Nanobody variants against a phage tail assembly chaperone-like protein

The target was a phage tail assembly chaperone-like domain-containing protein.

Target sequence: MRPAPAVTLPLPDALHAIVEPFNQGEDERIWRAAELAAVTWLRDRHRDQLEIKVPTALSDNQYNELLVYMQSLRDWPQSPDFPQAEHRPVAPSWIAEQTQ

Starting nanobody, numbered sequentially along the chain: EVQLVESGGGLVQAGGSLRLFCAASGFTSDSSVYAWLRQAPGKRREWVADILDVSYIDYADSVKDRFTISRDNAKNTVSLQMNSLKPEDTAIYFCARFQAGLGGGGPDPGGKIIVWGQGTQVTVSS

Backbone model:
Amino acid sequence: MRPAPAVTLPLPDALHAIVEPFNQGEDERIWRAAELAAVTWLRDRHRDQLEIKVPTALSDNQYNELLVYMQSLRDWPQSPDFPQAEHRPVAPSWIAEQTQ
Amino acid sequence: EVQLVESGGGLVQAGGSLRLFCAASGFTSDSSVYAWLRQAPGKRREWVADILDVSYIDYADSVKDRFTISRDNAKNTVSLQMNSLKPEDTAIYFCARFQAGLGGGGPDPGGKIIVWGQGTQVTVSS
């Protein structure tokens, strides 16, 4: 089992009485959506910085790596390895430094 | 705080169309991911579609080419156009929003706040 975090989402109250647990495919789509949301601010900051013509916090290389990662997240459900969590797209290592 | 309200559900004959809306209120941002999920009585919840923007959209195989998700950031709404409806599409449809955040690539990105609407019923008669 991969060390990736377990996806445990609070269910709406109306669903708690009749709902089965998420299946592996749903868990992977939930993980992907959360991961996209978690890194999108980096893309948006870079675009904003370019638009107002100030120096960007990410290098061109980092920005390209970010876009490649986001594309791999978009394509994760179409991957032949889906829904095996151990084969999830891997984030660029420098992303963790941006959240600290 | 973000609140989501779904609308547009109803009763429709097979082959018909409906458009669902998810209105977000409170503070929102363009970097959020929205999804539509559905659940029929006695069935597991099913992922239907999700959207960040036009380049980052995904659909369940069962609804591809029949459903279209779209997002209007000026109105803070997400829509689901449902065409060629089948009785199997009968369900409560829920809108969900995933947290736009400072995290990413970390060991617990799925621990971010997820907001759900109350749901809207879609019933497709045979």

All structures and changes in binding described here were predicted by computer, and none was measured in an experiment.

The first variant was D50Y+I114W. In the binder, CDR2 residue Asp50 formed a salt bridge with target Arg32, and CDR3 residue Ile114 grazed target Leu9. The variant scored far below the starting design and could not be placed reliably on the target. Losing the charge pair was a plausible cause, although either bulky ring could have interfered.

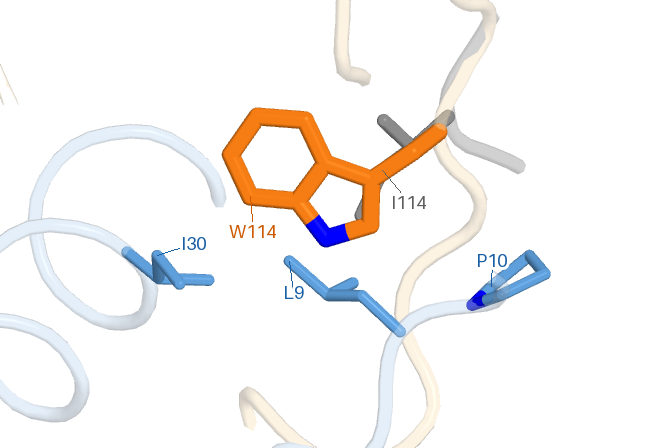
I114W laid onto the earlier pose, with the old side chain gray, the new one orange, and target Leu9, Pro10 and Ile30 blue. Throughout, dashed lines are the polar contacts of just the one model drawn; the discussion ignores those that don't recur across predictions.

S31R+D58N changed Ser31 in CDR1, which rested against target Thr40, and Asp58 in CDR2, which paired with target Arg29 and Arg32 and hydrogen-bonded to Gln78. It outperformed the start in silico and became the best design so far. In a shifted pose, Arg31 reached target Trp41 as well as Thr40. Asn58 gave up the salt bridges but kept target Gln78, met Pro77 and bonded to the Arg74 backbone. Binder Arg45 gained a bond to the target's Glu20 backbone, while CDR3 lost contacts at Leu102 and Gly105. Arginine's reach or asparagine's ability to donate hydrogen bonds may have helped.

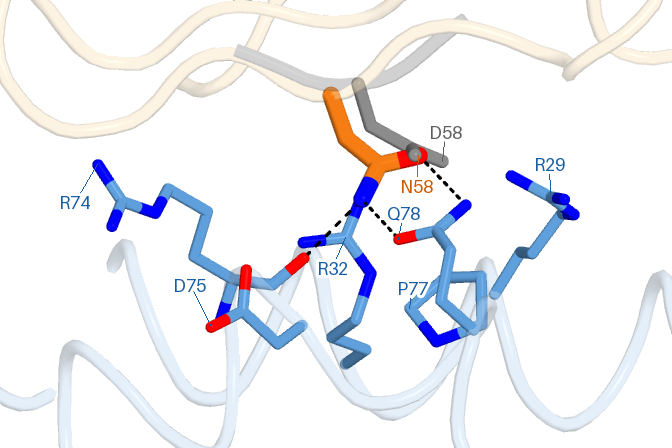
D58N with target Arg29, Arg32, Arg74, Pro77 and Gln78.

Next came V33I+Y56W. Val33 in CDR1 sat against target Ala33, Leu36 and Ala37, and Tyr56 in CDR2 against target Leu36, Met70 and Arg74. The calculation strongly disfavored the pair and gave no dependable pose. Both mutations enlarged residues that were already packed, so crowding at either site was possible.

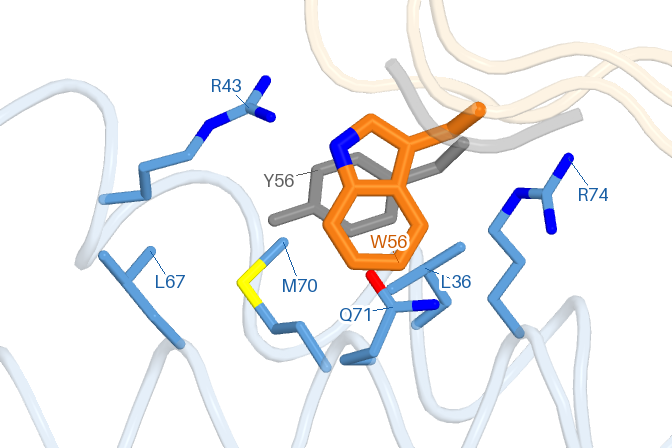
Y56W among target Leu36, Met70, Gln71 and Arg74.

In Y59S+A100W, the CDR2 tyrosine being replaced had only brushed target Gln78, and the CDR3 alanine had packed against target Ala38. This variant ranked much lower than the best design so far. The new residues kept the same partners, but the binder moved and its Arg45 lost the bond to target Glu20. A tryptophan may have been too large so close to the helix, or Tyr59 may have supported CDR2.

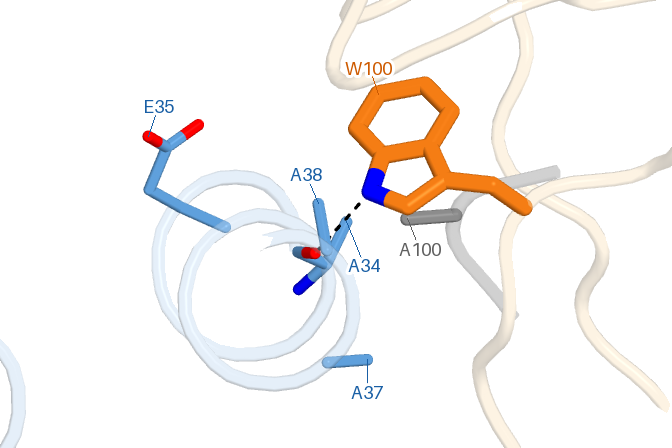
A100W beside target Ala34, Glu35, Ala37 and Ala38.

Y56W was then made alone, replacing the ring that lay against target Leu36, Met70 and Arg74. It was a far poorer predicted binder, with no reliable placement. Tryptophan was therefore enough to cause a large drop without V33I, perhaps because its fused rings suited this site less well than tyrosine's single ring.

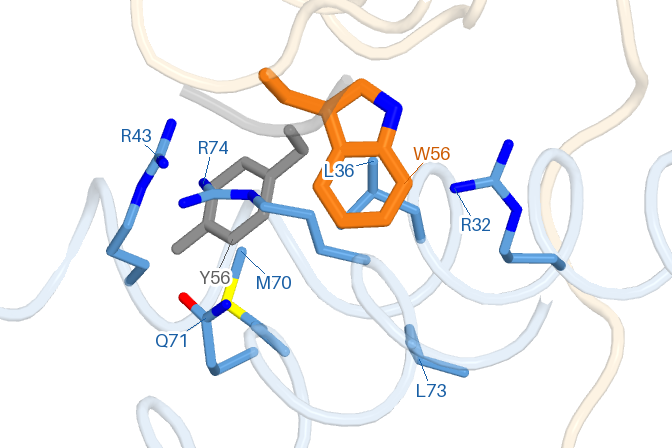
Y56W with target Arg32, Leu36, Met70 and Arg74.

L52D+Y56S altered the same tyrosine together with another CDR2 residue, Leu52, which touched target Leu36 and Thr40. The pair scored below the best design so far. Asp52 formed a salt bridge with target Arg74, which Ser56 hardly reached. The pose changed, costing binder Arg45 and Ser55 hydrogen bonds and bringing binder Asp53 near the like charge of target Asp44. The new salt bridge apparently could not repay these costs and the lost hydrophobic packing.

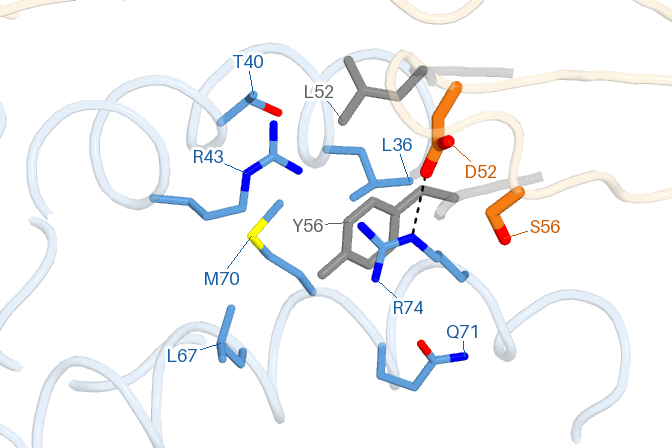
L52D+Y56S facing target Leu36, Thr40, Met70 and Arg74.

D50E lengthened the binder's partner for target Arg32 by one methylene group while keeping its charge. It underperformed badly in silico, and the complex became uncertain. Negative charge alone was evidently insufficient, which suggested that the carboxylate had to sit at the distance aspartate provided.

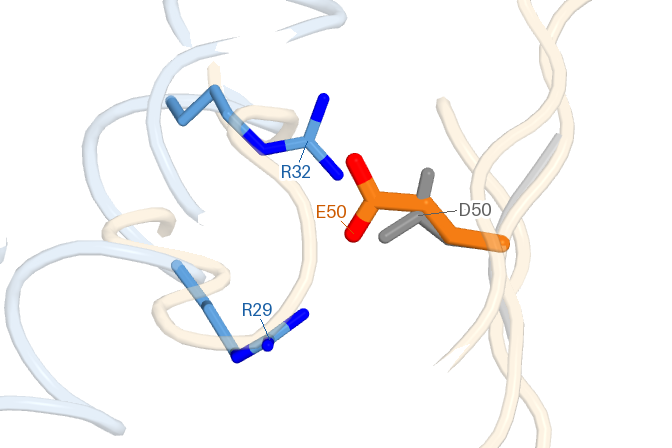
D50E laid onto the earlier pose beside target Arg29 and Arg32.

Y56H put a smaller, more polar ring where the CDR2 tyrosine met target Leu36, Met70 and Arg74. The variant ranked far lower and yielded no trustworthy pose. Histidine probably covered these side chains less well. Taken with tryptophan, it implied that an aromatic ring was not enough, and that tyrosine's size and shape mattered.

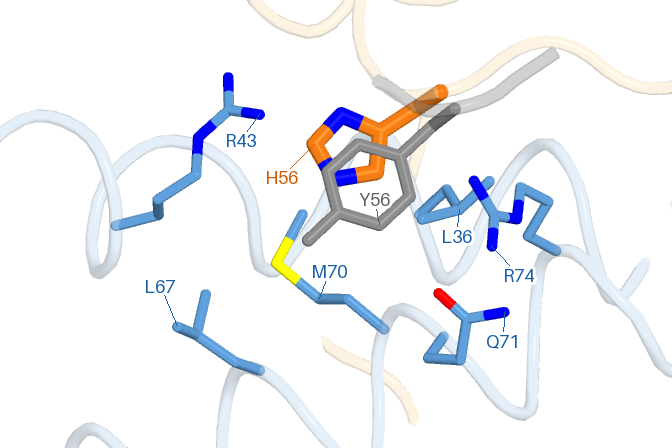
Y56H laid onto the earlier pose near target Leu36, Met70 and Arg74.

Y56W+V115I combined a change at that same packed tyrosine with one at CDR3 Val115, which had no lasting target contact. The result scored far below the best design so far, again without a credible complex. The isoleucine did not rescue the tryptophan, which remained the likely cause.

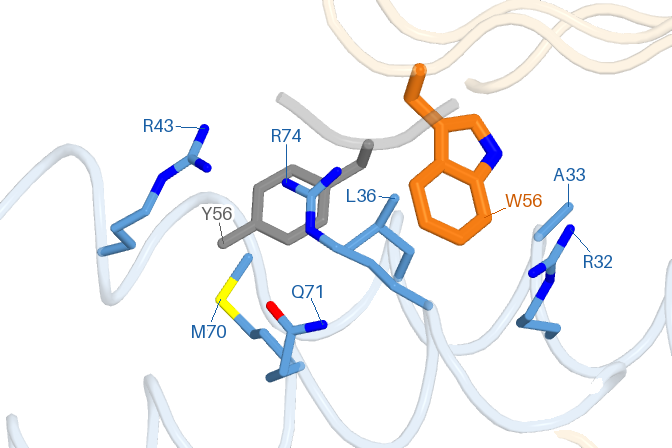
Y56W alongside target Ala33, Leu36, Met70 and Arg74.

F98Y+A100I changed two CDR3 residues: Phe98, which lay on target Ile30 and Ala33, and Ala100, which lay on target Ala38. It was heavily disfavored by the calculation, and no dependable contacts could be read. A hydroxyl on a nonpolar patch could have been costly, as could a branched side chain in alanine's place.

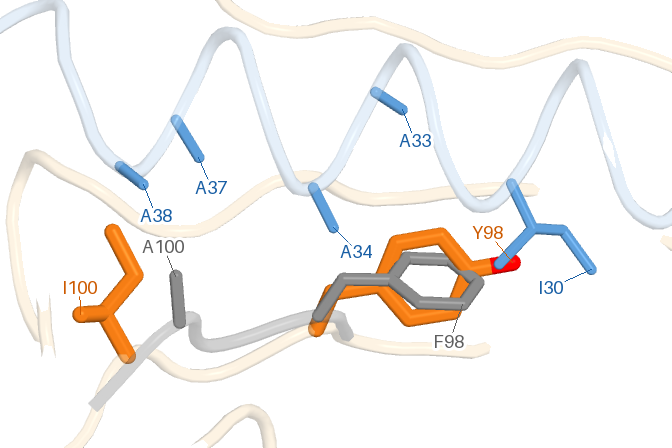
F98Y+A100I against target Ile30, Ala33, Ala34, Ala37 and Ala38.

Q99E+G106V also lay in CDR3, where neither Gln99 nor Gly106 touched the target consistently. This was a far better predicted binder, and both mutations were carried forward. The pose shifted, with Glu99 just skimming target Ala34 and Ala37 and Val106 making no stable contact. These contacts did not explain the gain. A change in the loop's preferred shape was possible, but neither mutation could be credited alone.

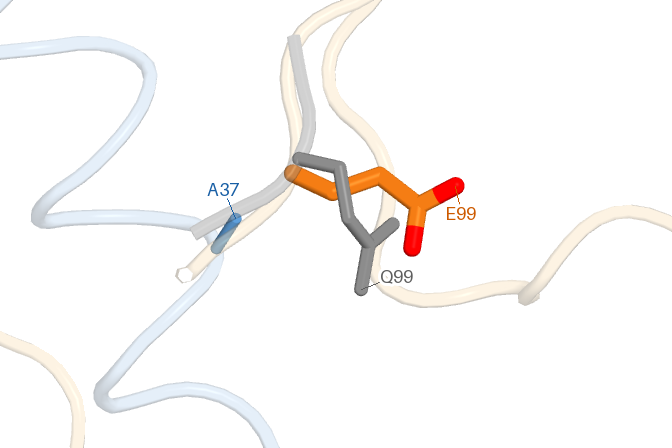
Q99E near target Ala37.

On that background, D50P+I57L replaced the CDR2 aspartate paired with target Arg32 and an isoleucine in light contact with target Arg74. The variant ranked much lower, and its placement was unresolved. Proline removed the charge and may also have distorted the backbone, though a contribution from Leu57 could not be excluded.

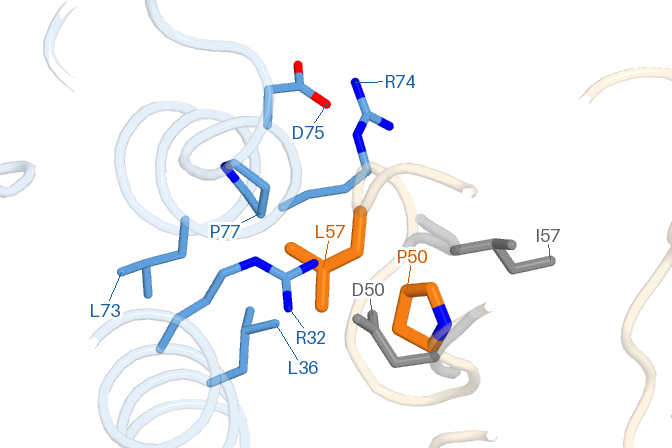
D50P+I57L laid onto the earlier pose with target Arg32, Leu36, Arg74 and Pro77.

S32A removed the hydroxyl from a CDR1 serine that had no persistent target contact. It scored above the best design so far and took its place. Ala32 lightly touched target Ala37, and as the binder resettled, its Arg45 packed against target Glu20 while its Leu52 left target Thr40. A small nonpolar residue may have suited the alanine-rich helix face, although so faint a contact explained little.

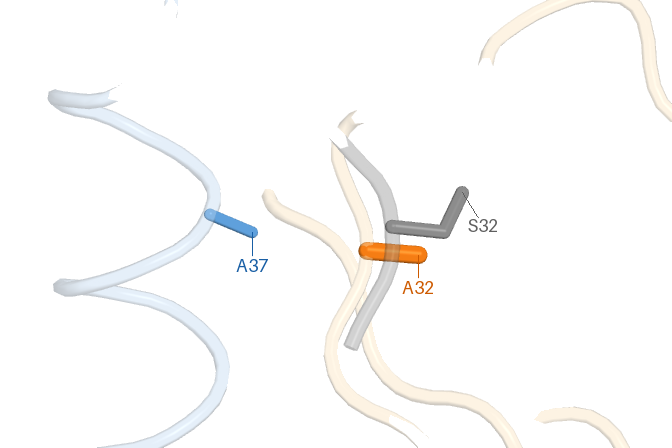
S32A next to target Ala37.

V33P+G105I changed the CDR1 valine that now rested on target Ala33 and Leu36, along with a CDR3 glycine lacking a regular partner. The pair underperformed in silico. Pro33 touched target Ala33 and Ala37 but not Leu36, and Ile105 found no steady contact. Binder Leu52 and Asn58 gained some packing, while Tyr56 lost its contact with target Gln71. Either mutation might have restricted its loop unfavorably.

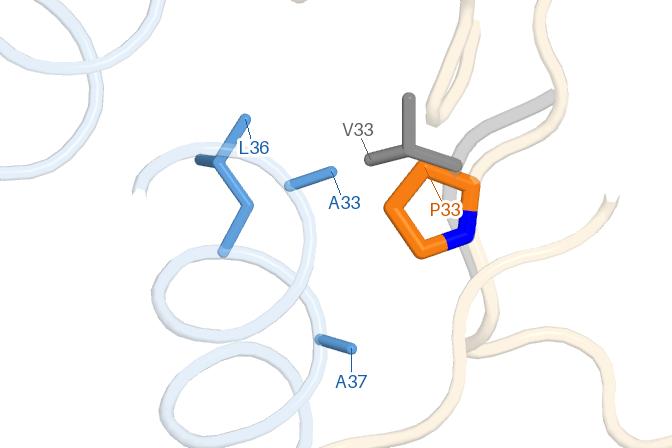
V33P with target Ala33, Leu36 and Ala37.

Y56W was tried on the updated design, in which Tyr56 packed against target Met70, Gln71 and Arg74. It scored far below that design. This time the contacts could be read: Trp56 lay against target Leu36, Met70 and Arg74 and hydrogen-bonded to the Met70 backbone, while binder Arg45 lost its packing on target Glu20. These reasonable-looking contacts did not account for so large a drop, but the preference for tyrosine held.

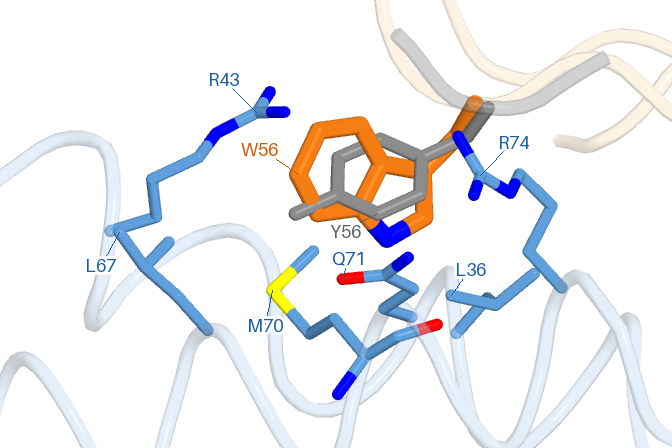
Y56W surrounded by target Leu36, Leu67, Met70, Gln71 and Arg74.

D50W+V106L exchanged the CDR2 partner of target Arg32 and a CDR3 valine with no settled contact. Predicted binding was much poorer, and no reliable pose emerged. Every variant that replaced Asp50 had behaved this way, so the lost salt bridge and added bulk were likelier causes than Leu106.

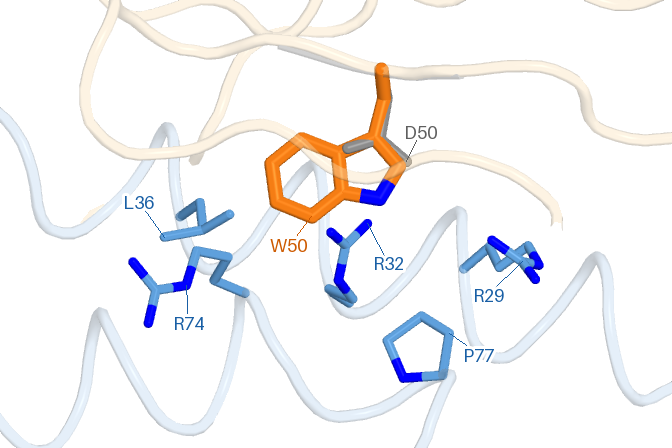
D50W laid onto the earlier pose near target Arg29, Arg32 and Leu36.

R31S+N58S placed serine at two previously mutated positions. Binder Arg31 by now packed against target Thr40 and Trp41 and formed a salt bridge with Asp44, while binder Asn58 bonded to target Gln78 and the Arg74 backbone. The calculation disfavored the change. Both serines made only glancing contacts, and in the altered pose framework Gln39 lost its hold on target Ala17 and Glu20, and Arg45 its bond to Ala17. Serine was probably too short at one or both sites.

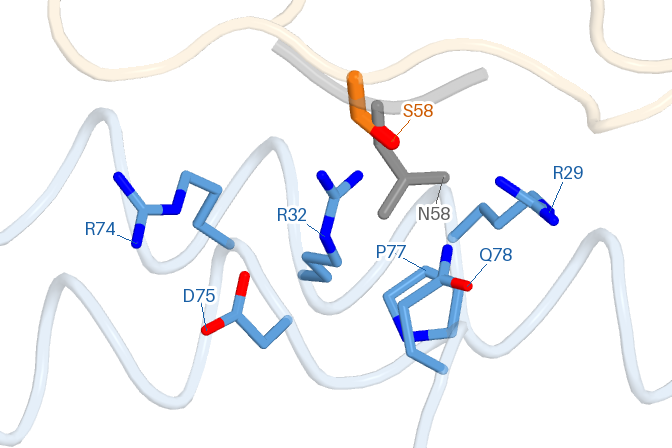
N58S with target Arg29, Arg32, Arg74 and Gln78.

R31S+I113Q removed the same CDR1 arginine from target Thr40, Trp41 and Asp44, and changed CDR3 Ile113, which had no consistent contact. It ranked lower than the best design so far. Ser31 merely grazed target Ala37 and Thr40, Gln113 gained no partner, and binder Arg45 lost its contacts with target Glu20 as the pose moved. Two drops sharing R31S pointed to the value of arginine, though neither isolated it.

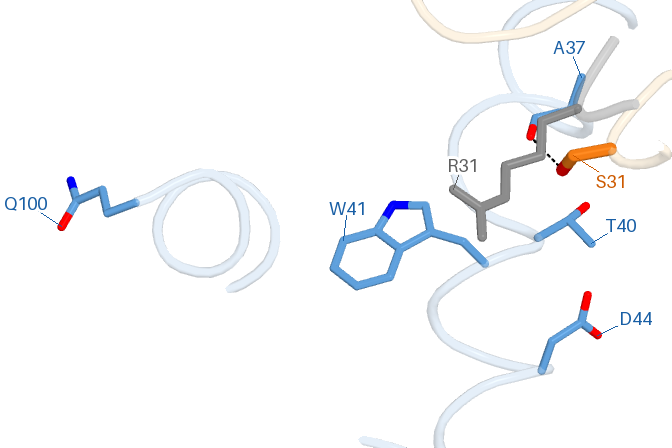
R31S beside target Ala37, Thr40, Trp41 and Asp44.

D53G removed the CDR2 side chain that formed a salt bridge with target Arg43. The variant scored far below the best design so far. Gly53 made no lasting contact and the binder shifted, its Ser55 losing a backbone bond to target Arg74 while its Ile57 gained one, and packing changed at Gln39, Arg45 and Leu52 of the binder. The missing charge pair was the likely cause, perhaps compounded by glycine's flexibility.

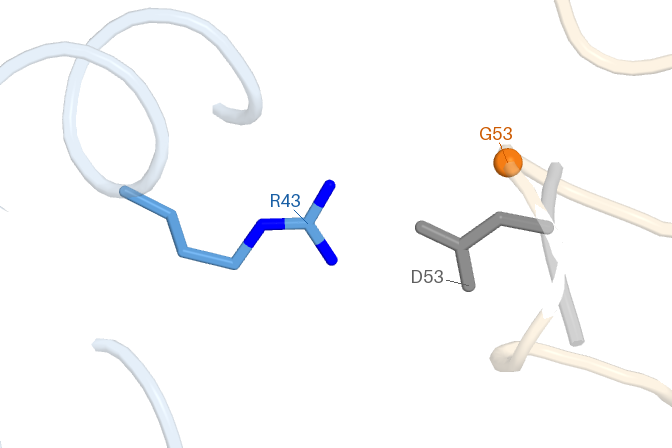
D53G opposite target Arg43.

The best design overall was the one reached with S32A, carrying S31R+S32A+D58N+Q99E+G106V. It ranked far higher than the start, and its interface was predicted with confidence.

Final sequence: EVQLVESGGGLVQAGGSLRLFCAASGFTSDRAVYAWLRQAPGKRREWVADILDVSYINYADSVKDRFTISRDNAKNTVSLQMNSLKPEDTAIYFCARFEAGLGGGVPDPGGKIIVWGQGTQVTVSS

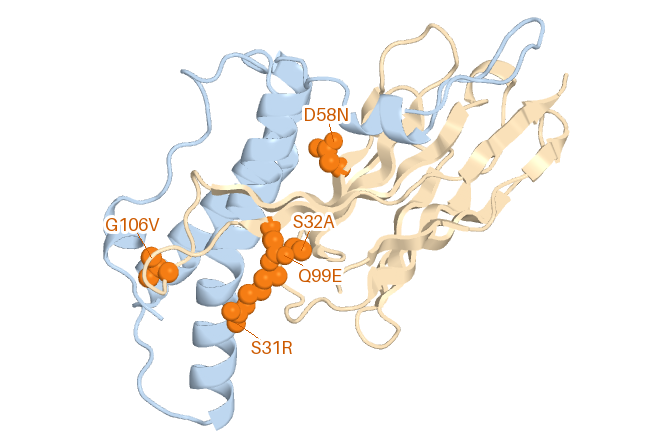
The whole final complex, with the target pale blue, the binder pale orange and side chains that differ from the start as orange spheres.

The predictions favored a binder that kept three CDR2 residues: Asp50 against target Arg32, Asp53 against target Arg43, and Tyr56 on target Met70, Gln71 and Arg74. They also favored designs with a long, positive Arg31 reaching target Trp41 and Asp44, a small Ala32, a hydrogen-bonding Asn58 near target Arg74 and Gln78, and Glu99 together with Val106, whose benefit remained unexplained.

Nonpolar binder residues Val33, Phe98 and Ala100 covered the target helix from Ile30 to Ala38. Framework Gln39, Arg45, Trp47, Phe94 and Trp116 extended the modelled interface over target residues between Ala14 and Ile30, although none of these binder positions was varied.

The calculation disfavored replacing Asp50, even with glutamate, removing the Asp53 side chain, and exchanging Tyr56 for tryptophan or histidine. Variants with proline or isoleucine at binder position 33, or larger residues at 98 and 100, also ranked lower, though only in paired mutations. Overall, the predictions favored well-placed charges and closely fitting side chains over added bulk at sites that were already packed.